Mutating a nanobody against a DUF86 domain-containing protein

One isoleucine stands out at this site: a hydrophobic side chain on a helix, set among charged neighbors and touched by two loops of the starting nanobody. It belongs to the target, a DUF86 domain-containing protein from an Actinomycetes bacterium, possibly shown as a single domain. All structures and binding effects described here are computed predictions, and none comes from an experiment.

Target sequence: MDRDRVLAKLDQLRGYLEELRSLVPGSFEGYVRPPVRRACERPLQIVVEAAVDTCALMVAGLRLGLPAEEDDLFSKLADAGVSTADMAERLREMKGLRNLLAHDYPRVDDRIVFETLRSGLGDLEAFMEQVARYPRERASG

Starting nanobody: QVQLQESGGGLVQAGGSLRLSCAASGNTSSIVTMGWYRQAPGKEREFVAAILRRGRAAYADSVKGRFTISRDNAKNTVYLQMNSLKPEDTAVYYCASNSRLYWGQGTQVTVSS

Folding the sequences together gives this model.
Amino acid sequence: MDRDRVLAKLDQLRGYLEELRSLVPGSFEGYVRPPVRRACERPLQIVVEAAVDTCALMVAGLRLGLPAEEDDLFSKLADAGVSTADMAERLREMKGLRNLLAHDYPRVDDRIVFETLRSGLGDLEAFMEQVARYPRERASG
Amino acid sequence: QVQLQESGGGLVQAGGSLRLSCAASGNTSSIVTMGWYRQAPGKEREFVAAILRRGRAAYADSVKGRFTISRDNAKNTVYLQMNSLKPEDTAVYYCASNSRLYWGQGTQVTVSS
Repeated sequence: MDRDRVLAKLDQLRGYLEELRSLVPGSFEGYVRPPVRRACERPLQIVVEAAVDTCALMVAGLRLGLPAEEDDLFSKLADAGVSTADMAERLREMKGLRNLLAHDYPRVDDRIVFETLRSGLGDLEAFMEQVARYPRERASG
Repeated sequence: QVQLQESGGGLVQAGGSLRLSCAASGNTSSIVTMGWYRQAPGKEREFVAAILRRGRAAYADSVKGRFTISRDNAKNTVYLQMNSLKPEDTAVYYCASNSRLYWGQGTQVTVSS
């Protein structure tokens, strides 16, 4: 497994998350002001894409088999003990929201997107921690 | 294709409670959000509440603290518990999936003073 590529992807994801957090206002009223709402939606998509890319690198590097679809990536990592089963479900949820924003963004509820930005980005931070620790925890356990 | 069927509407006195249900069928694996909108006579349809698969929810300011949205993923059903109802809550309540992509037929809620 090319650990350096995984760590580089995690550093990239961290940078995207920091940028996104800096854009998110403290209130829904602030969020719906043009152009704030539009400014947050694409970075959210980018952050999720980076998380999916990290999953793909891990699946390939650990030789966990070719996924039939992106959601298979999350199950494969959970089954291999890289992430938890609960994390797989959190990632599926975030990817689903990304897909709505990419295809149906005029119809996406601003409030659920803001709530995700306000209180849900920690899921991605927890994912990064699980990935970063995997080789060390396996070696010690 | 997703089909949505609301139930639980009715007439209730101000201060009372009511619970709406919305059952989804069809391609339910494609559902990311489920939620509720409402439309009073002569007004535009407005957001009430929405919930993601794992339970993260958002509410309109006018209902926050009085309404609670929840979902049962095994039954593909979302619920709206409405407490401390006010005459202003009188409307047709519509279930929606993936924000405004799929709609139910609506269920009438009437709050008498």

Numbering runs sequentially along each chain, without an antibody scheme. The isoleucine is target I112, met by the binder's CDR1 and CDR2. CDR2 also reaches target E93 and its neighbors, while CDR3 meets the target loop containing V108 and D109. Every mutation is in the binder, and each variant is built from and compared with the running best, initially the starting design.

1. The first variant combines V32→D, L52→H, R56→T and L101→W. In CDR1, V32 rests on target G96 and L100. In CDR2, L52 lies against target E93 and I112, while R56 contacts E115 and T116, hydrogen-bonds to S119 and forms a salt bridge with D123. L101, in CDR3, grazes target D104 and R107. The variant is predicted to bind far worse. It has no reliable placement, so its contacts are unknown, but putting a charge against nonpolar target L100 may be costly.

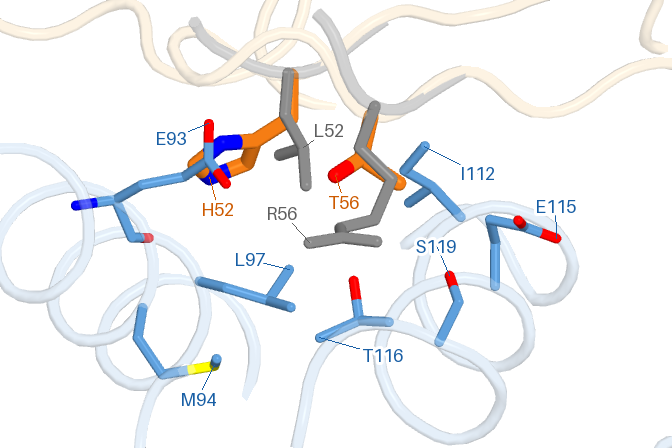
R56→T and L52→H near target E93, I112 and T116, overlaid on the earlier pose, with old side chains gray, new ones orange and target residues blue. These views use one predicted model apiece and draw its polar contacts as dashes; the text goes by what most predictions agree on, which may be fewer bonds.

2. Next come T33→S and L101→I. T33, in CDR1, leans on target I112, and L101 only brushes the target. Conservative as they are, these mutations are expected to hurt badly, and no dependable pose emerges. Serine lacks threonine's methyl group, which could matter against an isoleucine, though neither mutation is tested alone.

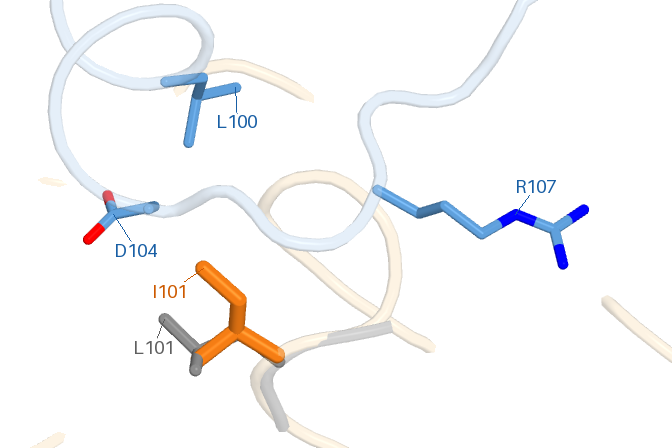
L101→I with target L100, D104 and R107.

3. L52→H is now paired with A57→R, both in CDR2. The leucine contacts target E93 and I112, and the alanine skims I112 and E115. This pair is expected to reduce affinity sharply. With the binding mode uncertain, one can only infer that a rigid histidine ring or a long arginine fits poorly near target I112.

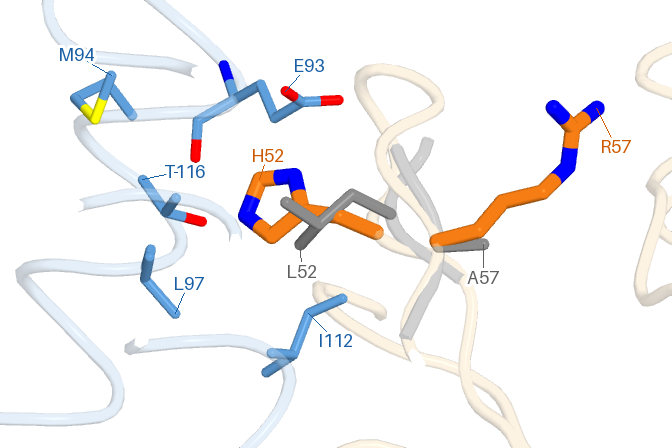
L52→H and A57→R near target E93, I112 and T116, overlaid on the earlier pose.

4. This variant carries V32→N, R56→Y, Y59→Q and R100→Q. V32 covers target G96 and L100, and R56 reaches from E115 to D123. Binder Y59 lightly touches target R111, as binder R100 does R107 and V108. Binding is predicted to be much worse, with no settled pose. A polar group again replaces valine beside the target's leucine, a plausible cost among several changes.

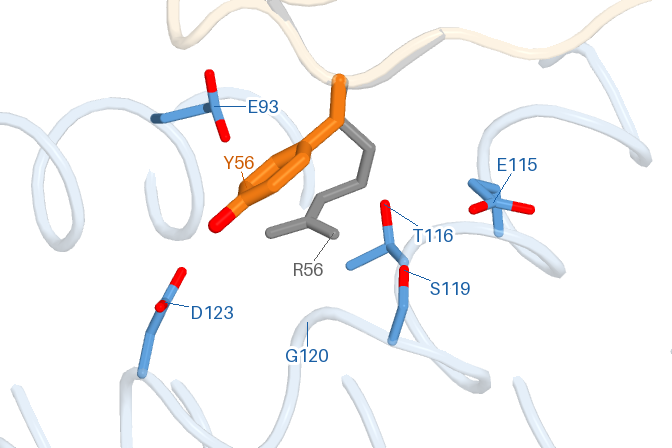
R56→Y near target E115, T116, S119 and D123, overlaid on the earlier pose.

5. V32→D joins R54→H, R56→N and S99→Y. Beyond the V32 and R56 contacts already described, R54 in CDR2 lies along target E89, R90 and E93 and pairs with D86. S99 in CDR3 sits against target V108 and D109 and hydrogen-bonds to the backbone of R107 and D109. A large loss of affinity is expected, and the nanobody cannot be placed reliably. Tyrosine may be too large for a position so near the target's backbone.

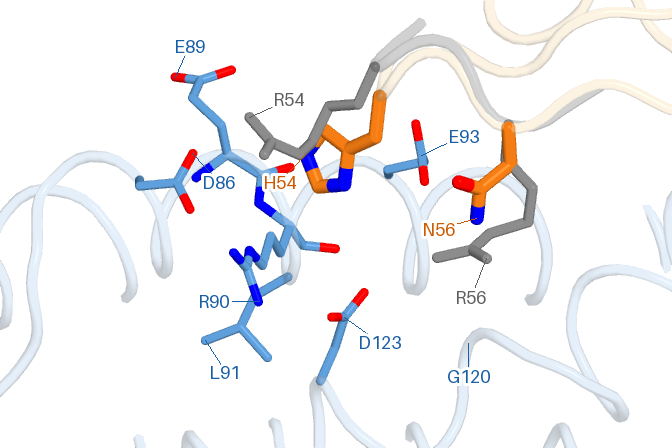
R56→N and R54→H near target D86, R90, E93 and D123, overlaid on the earlier pose.

6. V32→L, L52→F, R56→I and A57→L all install hydrophobic side chains. The old residues span the site, from target L100 (V32) through E93 and I112 (L52) to E115 (R56 and A57). The set is expected to hurt greatly, leaving no trustworthy pose. Three of the new side chains are larger than the old, so crowding is a possible cause.

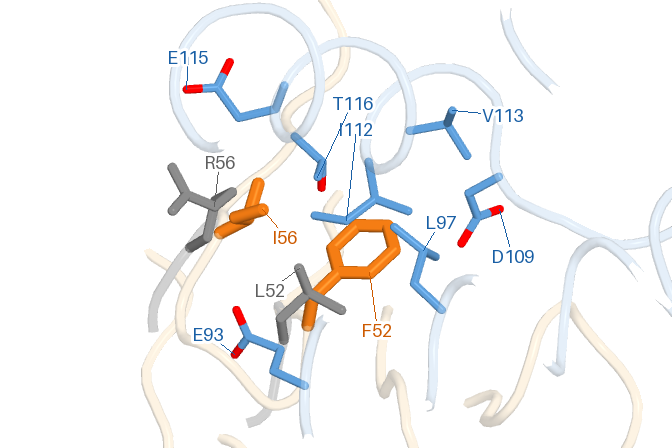
R56→I and L52→F near target E93, I112, E115 and T116, overlaid on the earlier pose.

7. R56→N is tried with R100→H, replacing the arginine that pairs with target D123 and the one that grazes target R107 and V108. The result is predicted to bind far worse, and its pose is unresolved. Losing two positive charges near acidic residues could contribute, but the contacts do not show which mutation matters.

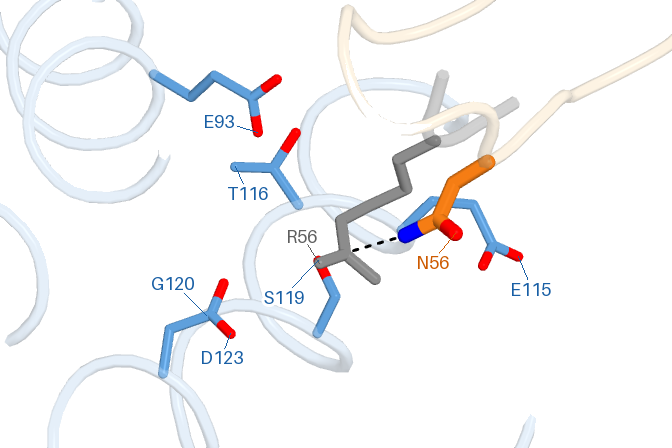
R56→N with target E115, T116, S119 and D123.

8. T28→I and S29→H alter CDR1, while A57→T and A58→S alter CDR2. T28 and S29 have no lasting contact with the target, A57 has only a slight one, and A58 sits against target R111 and I112. Affinity is expected to fall steeply, with no credible pose. The hydroxyl added at binder position 58 may lack room or a partner.

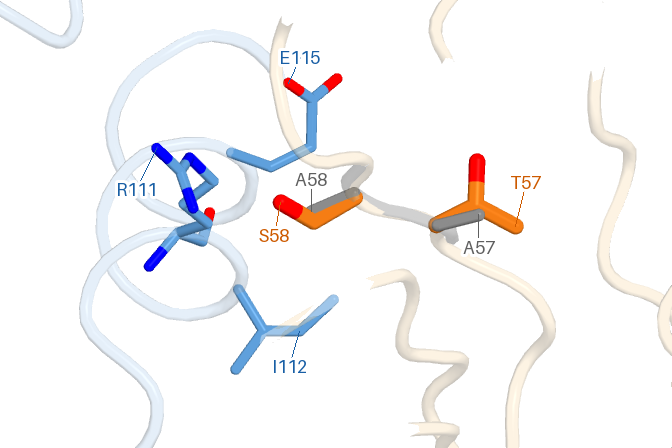
A58→S and A57→T near target R111, I112 and E115, overlaid on the earlier pose.

9. L52→R and Y59→E put charges in CDR2, where leucine meets target E93 and I112 and tyrosine brushes R111. Each new charge is opposite to a nearby target charge, yet the variant is predicted to bind much worse. No salt bridge can be established from its uncertain pose. Arginine may simply be too long for the leucine's place.

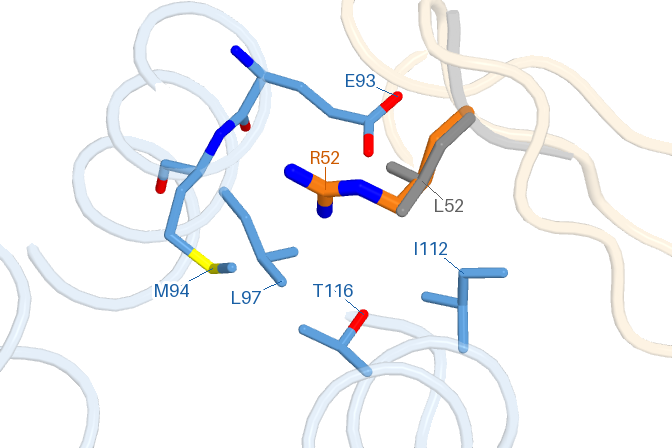
L52→R near target E93, L97, I112 and T116, overlaid on the earlier pose.

10. T33→Q and A57→M lengthen two side chains near target I112, which T33 contacts firmly and A57 faintly. They are expected to hurt severely, and the placement is again unreliable. Both a smaller and a larger residue at binder position 33 have now accompanied losses, tentatively suggesting that threonine fits well.

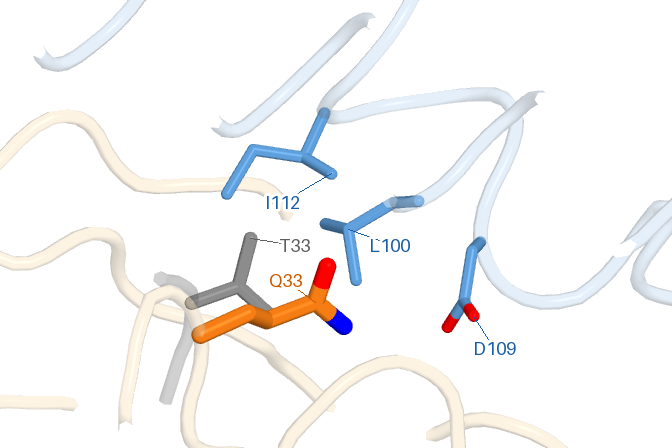
T33→Q with target L100, D109 and I112.

11. L52→Q offers a flexible amide to target E93 and I112 in place of leucine, and Y59→V removes the ring that grazes target R111. The pair is expected to reduce affinity greatly. No clear pose explains why, though glutamine's extra reach may be awkward, and changing binder Y59 may have its own cost.

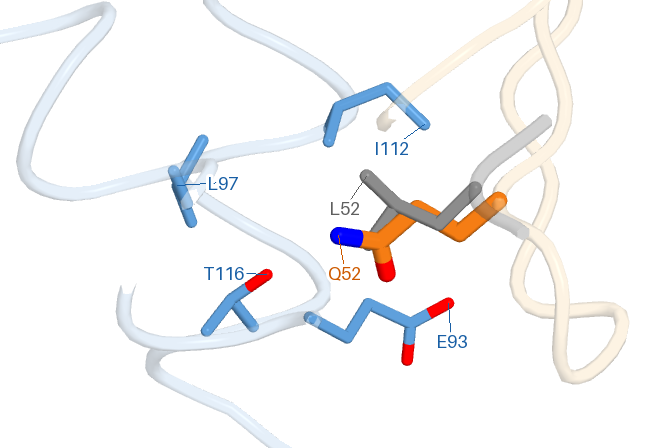
L52→Q with target E93, L97, I112 and T116.

12. This variant brings together T33→L, A50→V, L52→Y and L101→D. T33 and L52 both contact target I112. A50, in CDR2, skims target D109 and I112, and L101 skims D104 and R107. It is predicted to bind far worse and has no dependable pose. Three side chains grow around the same isoleucine, which may overfill the space.

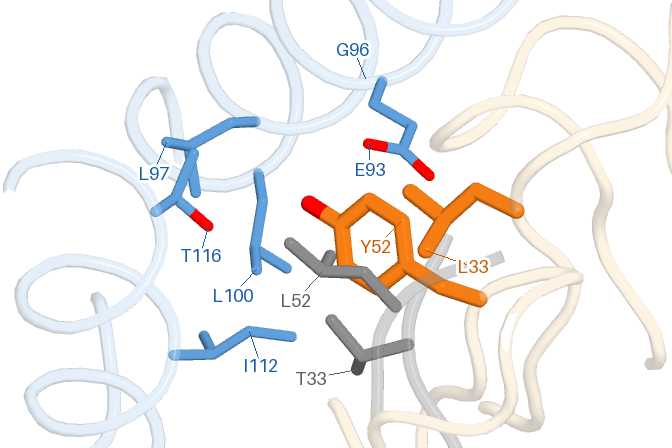
L52→Y and T33→L with target E93, L97, L100 and I112.

13. T28→V, R54→L, R56→I and S99→G come next. T28 has no steady partner. R54 pairs with target D86 but also lies near the like charge of R90, R56 pairs with target D123, and S99 hydrogen-bonds to the target's loop. The variant is predicted to bind better and becomes the running best, carrying all four mutations forward. Binder L54 keeps the contacts with target E89, R90 and E93, including a backbone hydrogen bond to E93, while shedding both the salt bridge and the repulsion. I56 rests on target E115 without the arginine's polar bonds, G99 only brushes the loop, and V28 remains free. Hydrophobic side chains may suit the carbon stems of these charged target residues, although no mutation can be credited alone. R56→I also appears in variant 6, so its companions evidently matter.

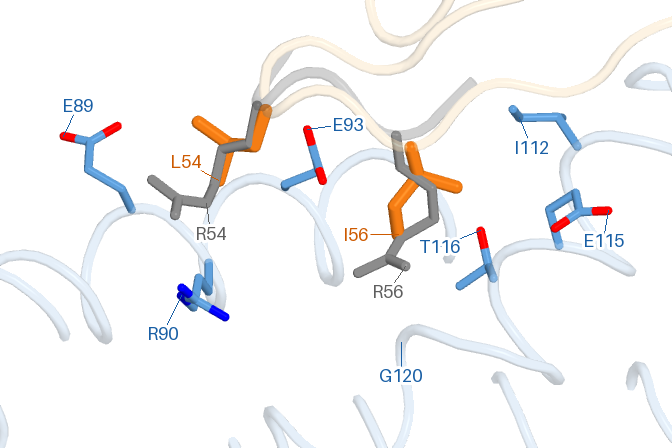
R56→I and R54→L with target E89, R90, E93 and E115.

14. The new running best receives A50→H and I56→L. A50 just reaches target I112, and I56 lies on target E115. These mutations are expected to hurt considerably, and the pose becomes uncertain. Histidine's bulk near the isoleucine seems the likelier problem, but the altered branching at binder position 56 cannot be excluded.

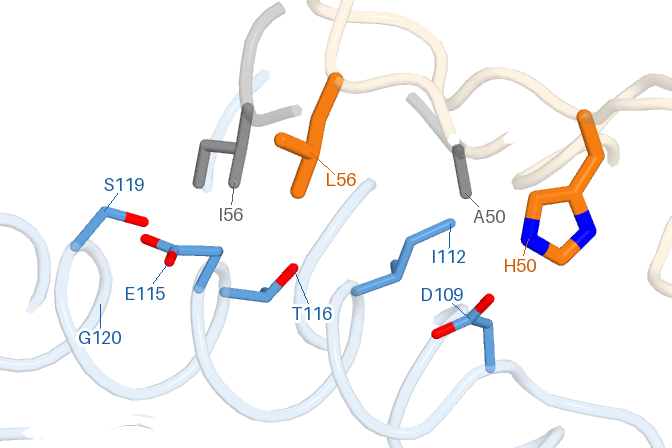
I56→L and A50→H with target D109, I112, E115 and T116.

15. A50→D, I51→L, L52→N and G99→R are made together. A50 and I51 graze target I112, L52 contacts E93 and I112, and G99 lightly touches R107, V108 and D109. A steep drop in affinity is expected, with no reliable pose. Aspartate may sit poorly beside the isoleucine, and arginine may crowd the target's loop.

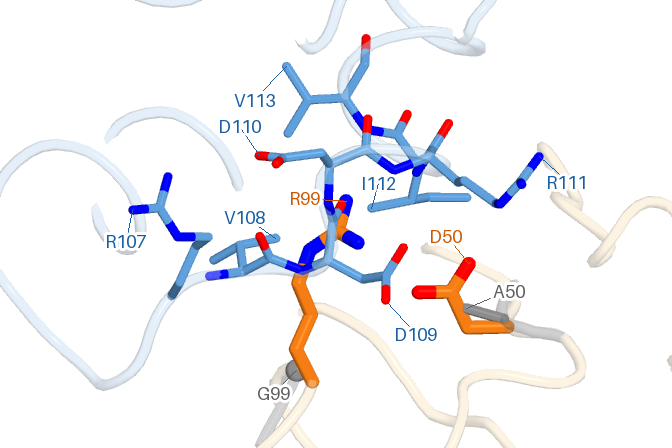
G99→R and A50→D near target R107, D109 and I112, overlaid on the earlier pose.

16. L52→F is paired with N98→V. The leucine meets target E93 and I112, while N98, in CDR3, rests on target L100. Binding is predicted to be far worse, and the placement is unresolved. Every ring tried at binder position 52 has accompanied a large loss, which suggests limited room, though N98→V could also contribute.

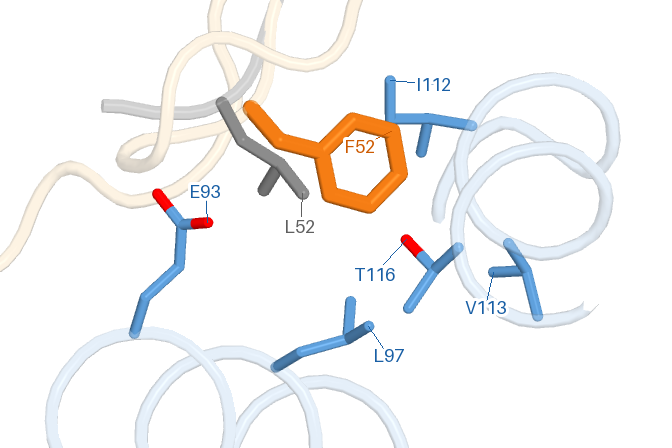
L52→F near target E93, L97, I112 and T116, overlaid on the earlier pose.

17. L52→N is combined with A58→G. L52 lies against target E93 and I112, and A58 against R111, I112 and E115. The pair is expected to enhance affinity, and both mutations enter the running best. Binder N52 keeps the E93 contact, gives up I112 and hydrogen-bonds to target T116, while G58 only skims its former partners. Binder A50 now presses on target I112, and binder R53 gains contact with target E93 and a hydrogen bond to the backbone of R92. L54 loses its backbone bond to target E93. A compact amide and one less methyl group may let CDR2 settle differently. L52→N is also part of variant 15, so asparagine alone does not guarantee a gain.

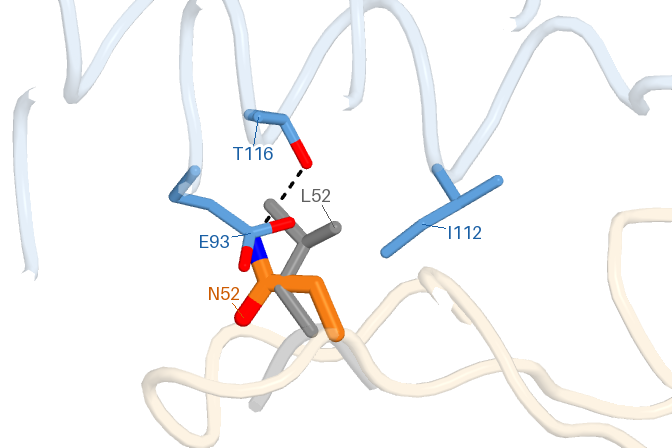
L52→N with target E93, I112 and T116.

The best design overall is variant 17, carrying T28→V, L52→N, R54→L, R56→I, A58→G and S99→G. It is predicted to bind far better than the starting nanobody, with moderate confidence in the modelled interface.

Final nanobody: QVQLQESGGGLVQAGGSLRLSCAASGNVSSIVTMGWYRQAPGKEREFVAAINRLGIAGYADSVKGRFTISRDNAKNTVYLQMNSLKPEDTAVYYCASNGRLYWGQGTQVTVSS

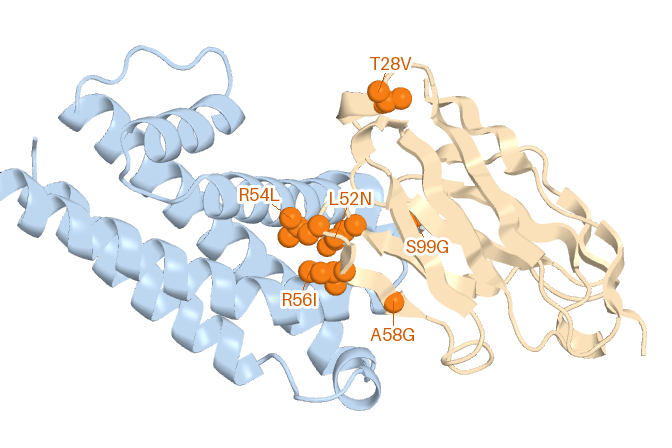
The final complex, with the target pale blue, the binder pale orange and side chains that differ from the start as orange spheres.

For this target, the predictions favor a compact CDR2. They favor alanine at binder position 50 against target I112, glycine at 58, and a short amide at 52 that can hydrogen-bond to target T116. Aliphatic side chains suit position 54, along target E89, R90 and E93, and position 56, on target E115. Binder V32 and N98 cover target L100, and framework F47 lies on target D109 and R111.

The favored design also keeps specific polar partners. Binder R53 forms a salt bridge with target E93, R100 with D109, and D61 with R111, which also hydrogen-bonds to binder Y59 through the backbone. Like charges remain close in two places, binder D61 near target E29 and K64 near R111, and neither is tested.

The predictions disfavor rings or long side chains at binder position 52, extra bulk at 50, 57, 58 and 99, and replacing V32 or T33. These cautions are inferences, because every variant changes several residues at once and those predicted to bind worse have no reliable structure.